The target is a cupin from Thermosipho, a protein of a family known for its small β-barrel fold. The site is a patch of strands and loops where hydrophobic and aromatic side chains lie among glutamates, and the binder is a nanobody.

Target sequence: MNNKYSYRNNKPVLDKEGIIGTRFFENKKIQIVHISIAPFYELKAHRSDVDALLYVLSGTVEVEIGNEVLKLEKDELVEFPKDVLHSVKNIGEKEAKVLVMKILG

Starting nanobody: ELQLVESGGGLVQAGGSLTVSCAASGFTLSSYITHWSRQAPGKERELVATITKSGKTRYADTVKGRFTISRDNAKNTLYLQMNSLKPEDTAMYYCARLRIGPSADTYWGQGTQVTVSG

Predicted structure:
Amino acid sequence: MNNKYSYRNNKPVLDKEGIIGTRFFENKKIQIVHISIAPFYELKAHRSDVDALLYVLSGTVEVEIGNEVLKLEKDELVEFPKDVLHSVKNIGEKEAKVLVMKILG
Amino acid sequence: ELQLVESGGGLVQAGGSLTVSCAASGFTLSSYITHWSRQAPGKERELVATITKSGKTRYADTVKGRFTISRDNAKNTLYLQMNSLKPEDTAMYYCARLRIGPSADTYWGQGTQVTVSG
């Protein structure tokens, strides 16, 4: 049985100029999406009906969560509480890569 | 062979204008997201402007309204028109080609110096 998962082997669930999101793992408890963000691009503000975590794999992002603005770099993590408005913007000069992990159960 | 060659830098008085160019060879500029970045002495490199495959442009707040990025597909050349120049715009200006996703990379030119006096 193969238990290896890679975003490189999956079709994106979001593929807009400047942003590529690829769900490459999901079960009853967790969904994991890899997101590539070009410089100056952002995942626009939205709310989620589940709690999530954002982990920065590379690059520098500015995250808005409710009324807070945070700058995150490689290997930093932030919590996106459910029903709280949040957004993620690449403020660096290179591609930013993040994982978004939604807690389903 | 991939190349990005910047040119057009020089000395200019505050309030003046300057256009820098970036000639690309070995690939088609309009097939990639491309950008201008700059690095002032003692500072980190900062993103100035981007242009997408479809031609959409975005700018750093510090240059909005003064700088214009553009692309000439026939000449395979990227431009940055800089107006109302200030001493703080003094920097080495670099063009870059960007890919995102599984084959992500950034390819940089060698830079062209812009110096704003006064």
């Amino acid at each position: 049985m193969n238990n290896k998962y890679s975003y490189r082997n999956n079709k994106p669930v979001l593929d807009k100029e400047g942003i590529i999101g690829t769900r490459f793992f999901e079960n009853k408890k967790i969904q994991i999406v890899h997101i590539s963000i070009a410089p100056f691009y952002e995942l626009k503000a939205h709310r989620s009906d589940v709690d999530a975590l954002l982990y920065v794999l590379s690059g520098t992002v500015e995250v808005e969560i409710g009324n807070e603005v945070l700058k995150l770099e490689k290997d930093e993590l932030v919590e996106f509480p459910k029903d709280v408005l949040h957004s993620v913007k690449n403020i660096g000069e290179k591609e930013a890569k993040v994982l978004v992990m939604k807690i389903l159960g | 062979e991939l190349q990005l060659v910047e040119s057009g830098g020089g000395l200019v008085q505050a309030g003046g204008s300057l256009t820098v160019s970036c000639a690309a060879s070995g690939f088609t500029l309009s097939s990639y997201i491309t950008h201008w970045s700059r690095q002032a002495p003692g500072k980190e490199r900062e993103l100035v402007a981007t242009i997408t495959k479809s031609g959409k442009t975005r700018y750093a707040d510090t240059v909005k309204g003064r700088f214009t990025i553009s692309r000439d597909n026939a000449k395979n050349t990227l431009y940055l028109q800089m107006n109302s120049l200030k001493p703080e715009d003094t920097a080495m200006y670099y063009c870059a080609r960007l890919r995102i996703g599984p084959s992500a990379d950034t390819y940089w030119g060698q830079g062209t110096q812009v110096t704003v006096s006064g």

Numbering runs sequentially along each chain and follows no antibody scheme. All structures here are computed, and each outcome comes from rating the modelled interface, not from an experiment.

At the start, the nanobody's CDR3 loop lies against target I19, I20, A38 and P39, while CDR2 meets target E17, F40 and Y41. CDR1 and the framework reach target E93. Each mutant is made from the running best and compared with it.

What does L98->V do in CDR3?

Prediction: The mutant outperforms the starting design in silico. Leucine rests on target A38 and P39, and the shorter valine keeps only P39. Elsewhere, binder I33, H35 and L47 gain contacts with target Y41, P39 and G92, respectively, although binder G101 loses a backbone hydrogen bond to target S36 and binder P102 eases off target Y7. The smaller side chain may let its neighbours settle closer. V98 is carried forward.

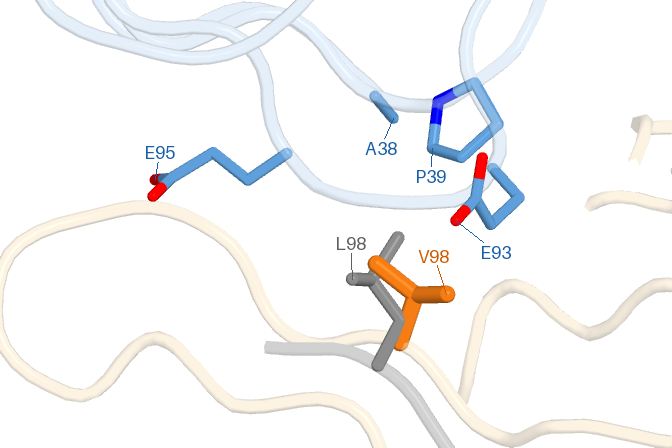
L98->V beside target A38, P39, E93 and E95, with the old side chain gray, the new one orange and the target's residues blue. These views use one predicted model apiece and draw its polar contacts as dashes; the text follows the consensus of the predictions, so the two can differ.

How do I100->N and P102->D fare together in CDR3?

Prediction: They score far below the running best. Binder I100 had covered target G18, I19, I20, S36, A38 and E95, while P102 only grazed target Y7. The mutant cannot be placed reliably. Losing hydrophobic coverage at 100 is a plausible cause, but the two effects are not separated.

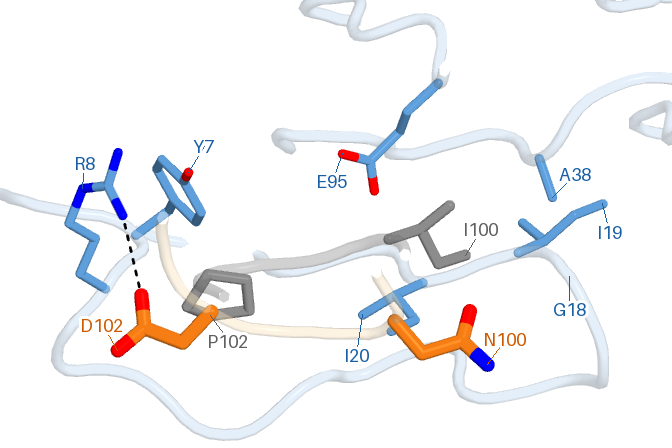
I100->N and P102->D with target Y7, R8, I19, I20 and A38.

What follows from A104->S in CDR3?

Prediction: The mutant scores about level with the running best. Alanine hardly reaches target E95, whereas serine's hydroxyl hydrogen-bonds to it. That gain may be offset as binder I33 leaves target Y41 and binder R58 loses its hydrogen bond to the target F40 backbone. A104 stays.

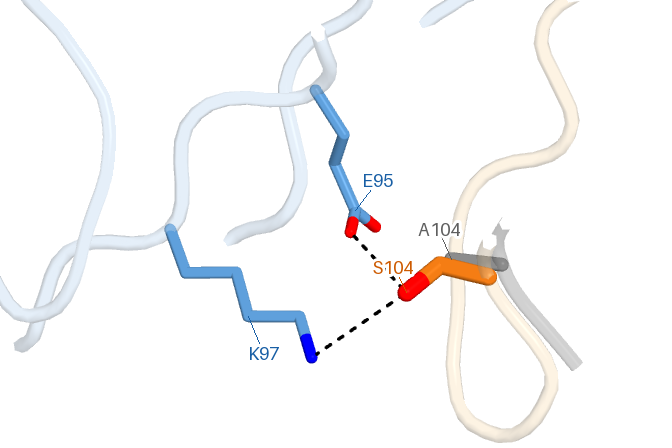
A104->S near target E95 and K97.

What if T50->M in CDR2 joins I100->R and G101->N in CDR3?

Prediction: The trio is predicted to destabilize the complex greatly. In the running best, T50 touches target P39 and F40, I100 covers the patch around target I20, and the G101 backbone hydrogen-bonds to target E95. No dependable arrangement emerges with the replacements. All three add bulk and one adds charge, so crowding or a buried charge could be responsible.

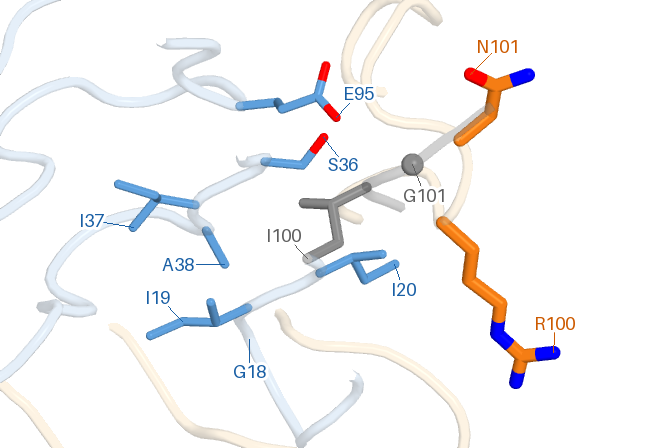
I100->R and G101->N laid onto the earlier pose, with target I20, S36, A38 and E95.

Does P102->I in CDR3 make a difference?

Prediction: Performance is essentially unchanged in silico. Proline just brushes target Y7, while isoleucine lies against both Y7 and R8. The extra contact brings no clear benefit, suggesting that this part of the interface contributes little. P102 is retained.

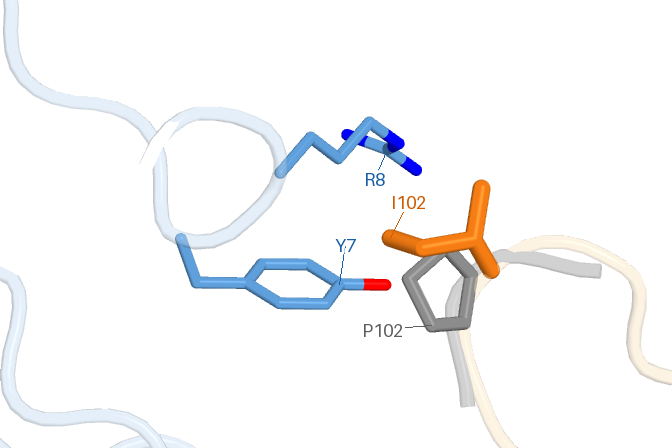
P102->I beside target Y7 and R8.

What comes of H35->M in CDR1, S54->Q in CDR2 and V98->R in CDR3?

Prediction: This mutant underperforms heavily in silico. Binder H35 and V98 had both touched target P39, with H35 also hydrogen-bonding to the target E93 backbone, and S54 had hydrogen-bonded to target E17. The new contacts are too uncertain to read. Methionine cannot donate histidine's hydrogen bond, and arginine may fit poorly beside the proline ring, but no single mutation can be blamed.

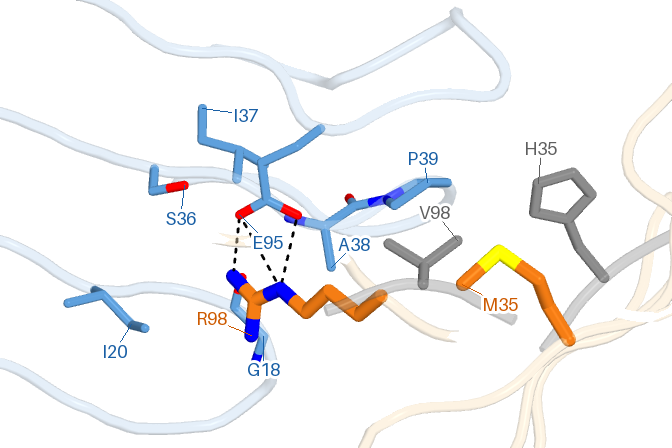
V98->R and H35->M with target A38, P39 and E95.

How does V98->D fare on its own?

Prediction: It scores far below the running best. Valine offers a nonpolar surface to target P39, and with aspartate the nanobody has no trustworthy placement. A carboxylate is costly to bury and may also be repelled by nearby target E93.

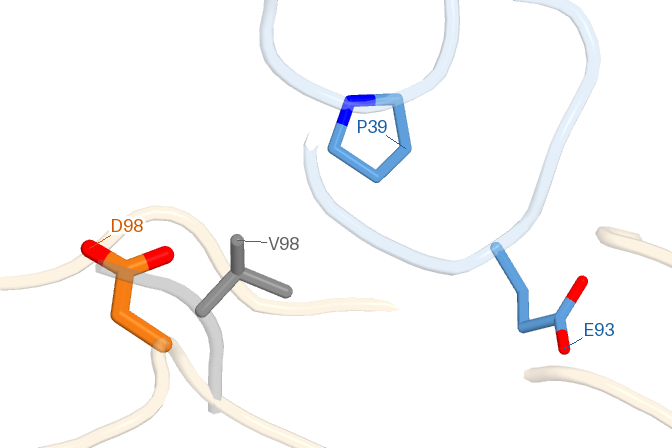
V98->D laid onto the earlier pose, beside target P39 and E93.

And V98->K, with the opposite charge?

Prediction: Lysine is predicted to destabilize the complex severely. Valine's contact with target P39 gives way to an unresolved interface, despite the target glutamates nearby. Since both charges fare badly and valine beats leucine, position 98 appears to suit a compact, nonpolar side chain.

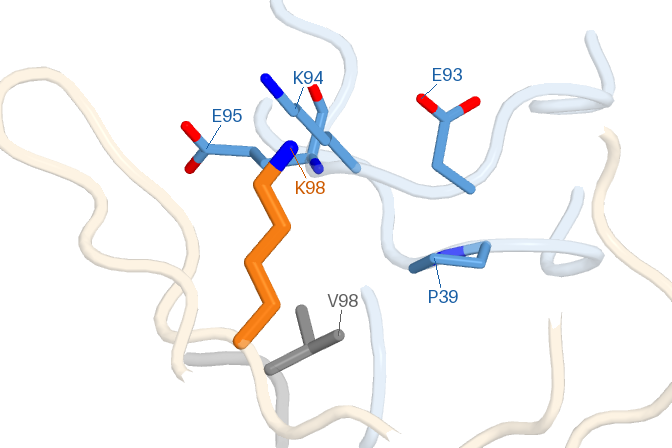
V98->K laid onto the earlier pose, with target P39, E93, K94 and E95.

What is the effect of S54->N in CDR2?

Prediction: The mutant roughly ties with the running best. Serine hydrogen-bonds to target E17 through both backbone and side chain, while asparagine makes only glancing contact. Those bonds therefore seem dispensable, perhaps because water can replace them. S54 remains.

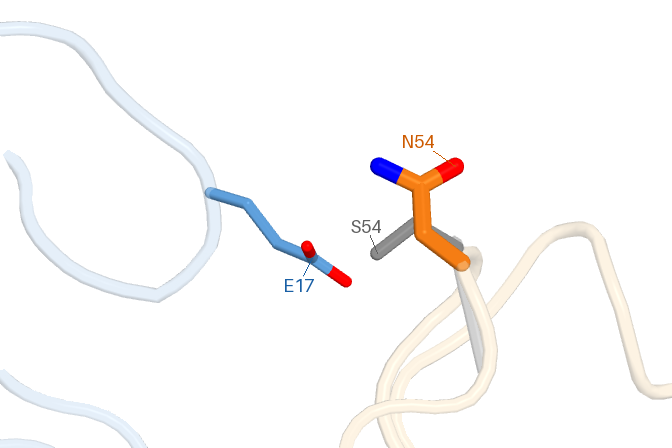
S54->N next to target E17.

What happens with Y59->N in CDR2 plus I100->E in CDR3?

Prediction: The pair underperforms by a wide margin in silico, and its binding geometry is uncertain. Y59 had only skimmed target F40, whereas I100 had made broad contact. Glutamate at 100 would bring a negative charge to a largely nonpolar patch beside target E95, making it the likelier, though unproven, cause.

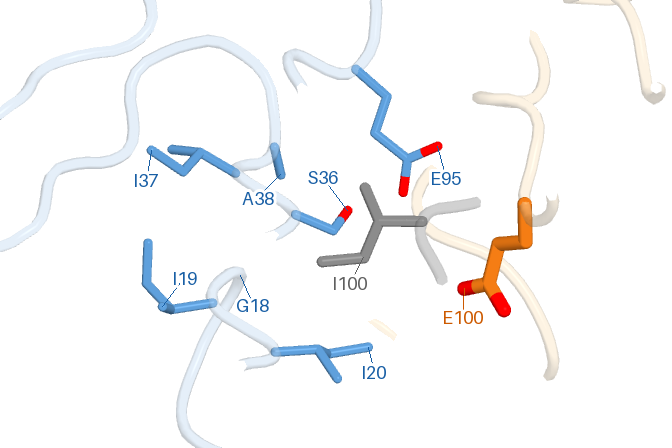
I100->E among target I19, I20, A38 and E95.

How does I100->L compare?

Prediction: It scores below the running best. Leucine keeps target G18, I20, A38 and E95 but loses I19 and S36. Binder I33 shifts from target Y41 to A38, binder P102 gains target Y7 and R8, and binder R58 loses its hydrogen bond to target F40. Leucine and isoleucine differ only in branching, so shape seems to matter here as well as hydrophobicity.

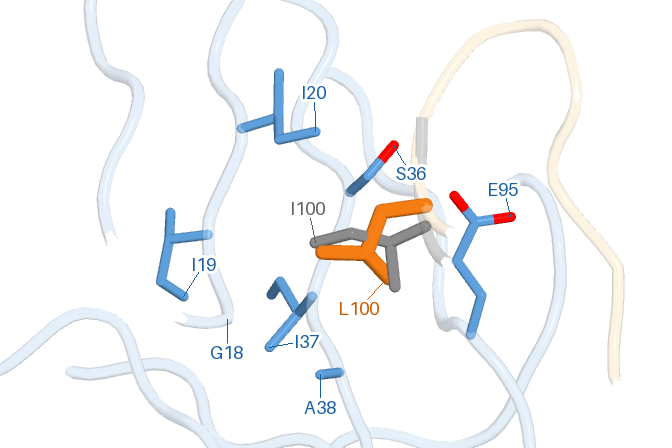
I100->L with target G18, I19, I20, S36 and A38.

What do T50->L and R58->L do in CDR2?

Prediction: Together they are predicted to destabilize the complex. L50 still touches target P39 and F40. L58 keeps target F40 and adds Y41, but gives up arginine's hydrogen bond to the F40 backbone. Binder H35 and L47 also lose their packing against target P39 and G92, respectively, which may reflect a less snug fit overall.

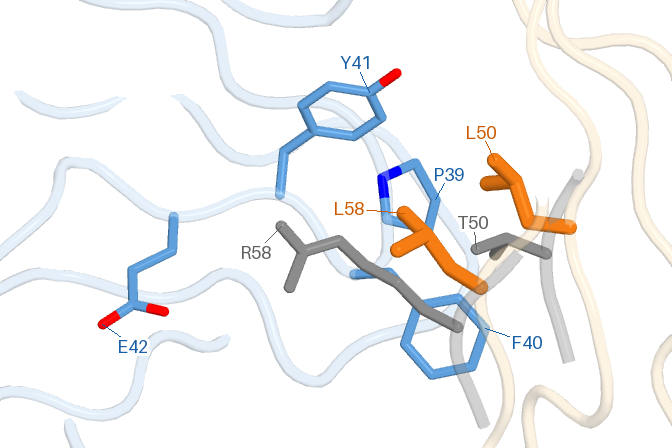
T50->L and R58->L near target P39, F40, Y41 and E42.

What about T50->F with T52->F, also in CDR2?

Prediction: The mutant scores far below the running best. T50 had sat against target P39 and F40, while T52 had touched target Y41 and hydrogen-bonded to E17. No convincing complex is modelled with the phenylalanines. The rings remove both hydroxyls and may be too bulky for the space.

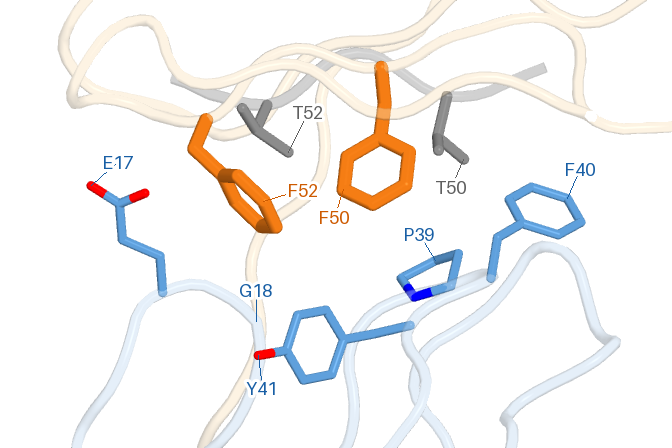
T52->F and T50->F with target E17, P39, F40 and Y41.

How do T50->I in CDR2 and I100->P and T106->S in CDR3 act together?

Prediction: They underperform drastically in silico, leaving the nanobody's position in doubt. T50 had met target P39 and F40, I100 the patch around target I20, and T106 only the fringe of target K94. Proline would shrink the contact surface at 100 and constrain the loop, although the other mutations may contribute.

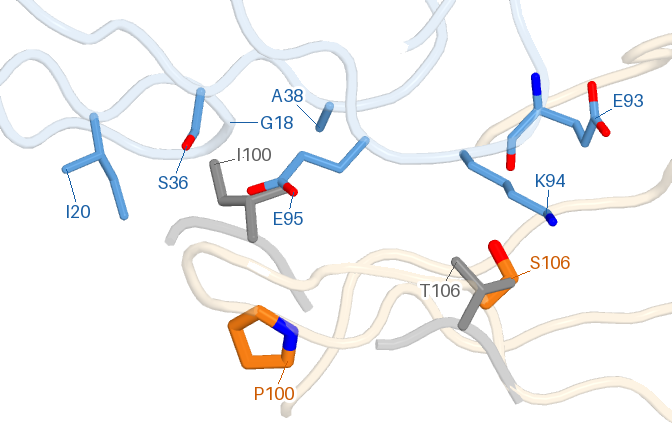
I100->P and T106->S laid onto the earlier pose, with target I20, A38, K94 and E95.

What results from S54->Q in CDR2 with G101->S in CDR3?

Prediction: The pair is predicted to destabilize the complex strongly. S54 had hydrogen-bonded to target E17, and the G101 backbone to target E95, but the mutant's contacts cannot be assigned. Because 54 tolerates asparagine, suspicion falls on losing glycine, which permits tight turns and close approach. Glutamine at 54 is never tested alone, however.

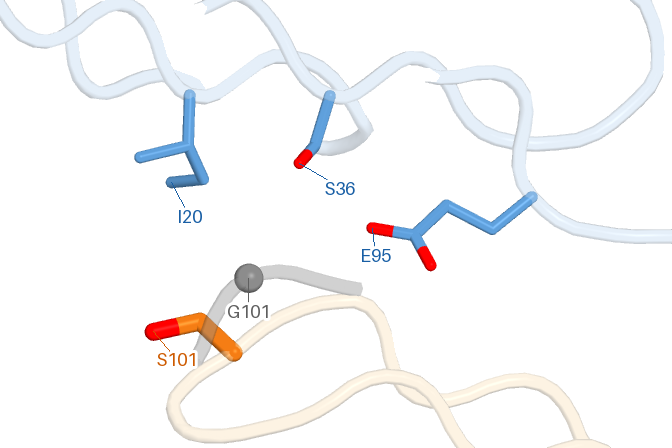
G101->S beside target I20, S36 and E95.

How do T52->M and Y59->R fare in CDR2?

Prediction: The mutant scores above the running best. M52 keeps target Y41 but loses threonine's packing and hydrogen bond with target E17. R59, like tyrosine, scarcely reaches target F40. Binder I33 gains target A38, while T50 loses its packing against target P39. These contacts do not readily explain the gain. Both mutations are carried forward.

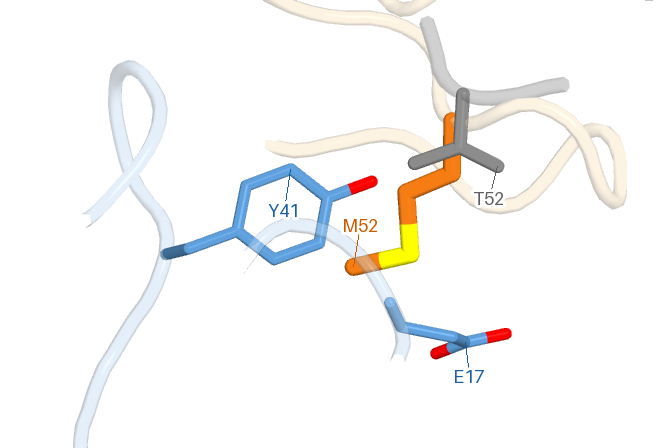
T52->M with target E17 and Y41.

What happens with M52->T and R58->M in CDR2, plus S103->N in CDR3?

Prediction: The combination is predicted to stabilize the complex. The restored T52 touches target Y41 without regaining its bond to E17. M58 gives up arginine's hydrogen bond to the target F40 backbone but lies against both F40 and Y41, and binder I33 adds target E17. Neither residue at 103 makes lasting contact. Flexible, nonpolar methionine plausibly suits the two aromatic rings, though its contribution is not isolated. All three mutations are kept.

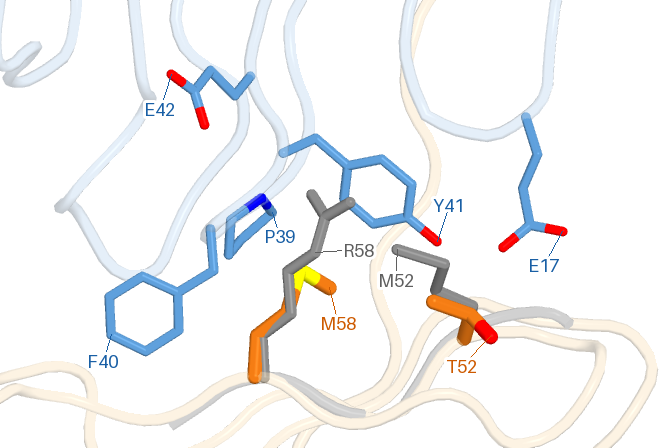
R58->M and M52->T near target E17, F40 and Y41.

What does T50->W do in CDR2?

Prediction: It underperforms sharply in silico. In the running best, T50 hydrogen-bonds to the target P39 backbone and touches F40. With tryptophan no reliable fit is found, probably because the large ring cannot occupy threonine's space.

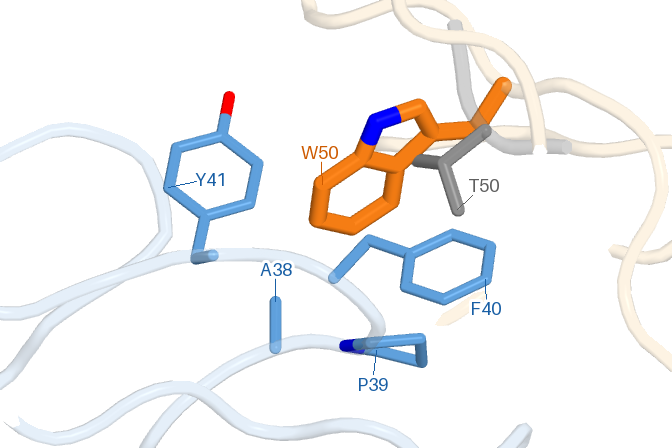
T50->W with target A38, P39, F40 and Y41.

What comes of H35->K in CDR1, T52->F in CDR2 and A104->R in CDR3?

Prediction: The mutant scores far below the running best. K35 keeps the hydrogen bond to the target E93 backbone and adds a salt bridge with that residue, but loses histidine's packing against P39 and E93. F52 touches target G18 as well as Y41. R104 forms a salt bridge with target E95, which alanine only grazed, yet also approaches the positive target K97. Binder L47 and S54 gain backbone hydrogen bonds, while I33 loses target E17 and M58 loses target Y41. Lost packing and charge repulsion may outweigh the new polar contacts.

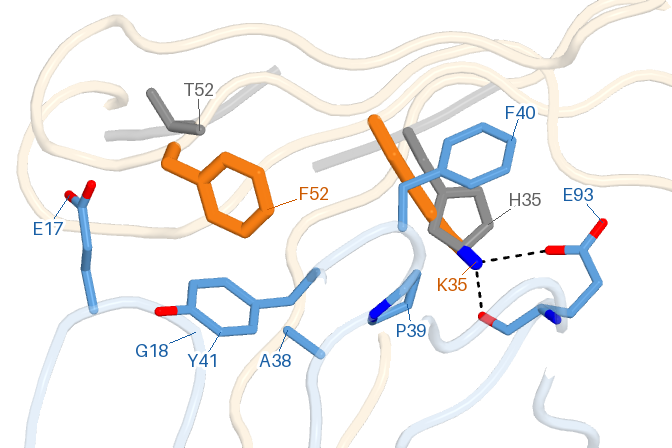
T52->F and H35->K with target G18, P39, Y41 and E93.

The overall best design differs from the start by R58->M, Y59->R, L98->V and S103->N. It far outperforms the start in silico, and its interface is modelled with confidence.

Final nanobody: ELQLVESGGGLVQAGGSLTVSCAASGFTLSSYITHWSRQAPGKERELVATITKSGKTMRADTVKGRFTISRDNAKNTLYLQMNSLKPEDTAMYYCARVRIGPNADTYWGQGTQVTVSG

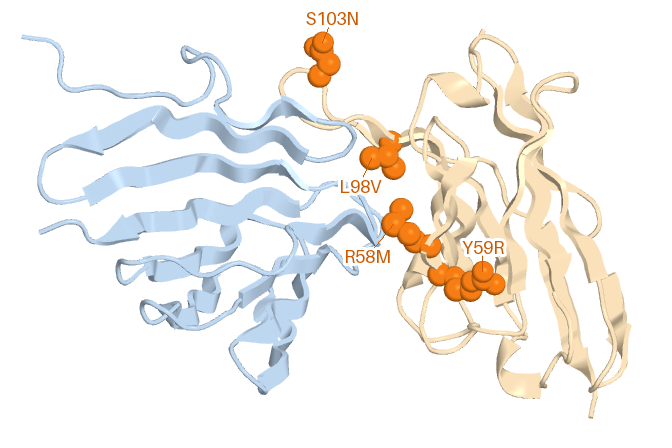
The whole final complex, with the target pale blue, the binder pale orange and the side chains that differ from the start as orange spheres.

For this target, the predictions favor closely fitted nonpolar side chains supported by backbone hydrogen bonds. In CDR3, the clearest preferences are isoleucine at 100, covering the patch around target I19, I20 and A38, and a compact valine at 98 against target P39. Glycine at 101, whose backbone bonds to target E95, looks worth keeping, although it is only ever changed alongside other residues.

Around target P39, F40 and Y41, the favored design has a small threonine at 50 and methionine at 58, the latter supported only in combination. Position 52 accommodates threonine or methionine. Binder I33, H35 and K53, with framework L47 and W108, complete the interface from target E17 to E93. Binder positions 54, 102 and 104 each tolerate a substitution without clear gain.

The predictions argue against charge at 98 and tryptophan at 50. Mutants with polar residues or proline at 100, other enlarged side chains at 50, or phenylalanine at 52 also fare poorly, though all carry further mutations. Added hydrogen bonds and salt bridges to the target's glutamates do not by themselves ensure better predicted binding, so preserving the nonpolar fit comes first.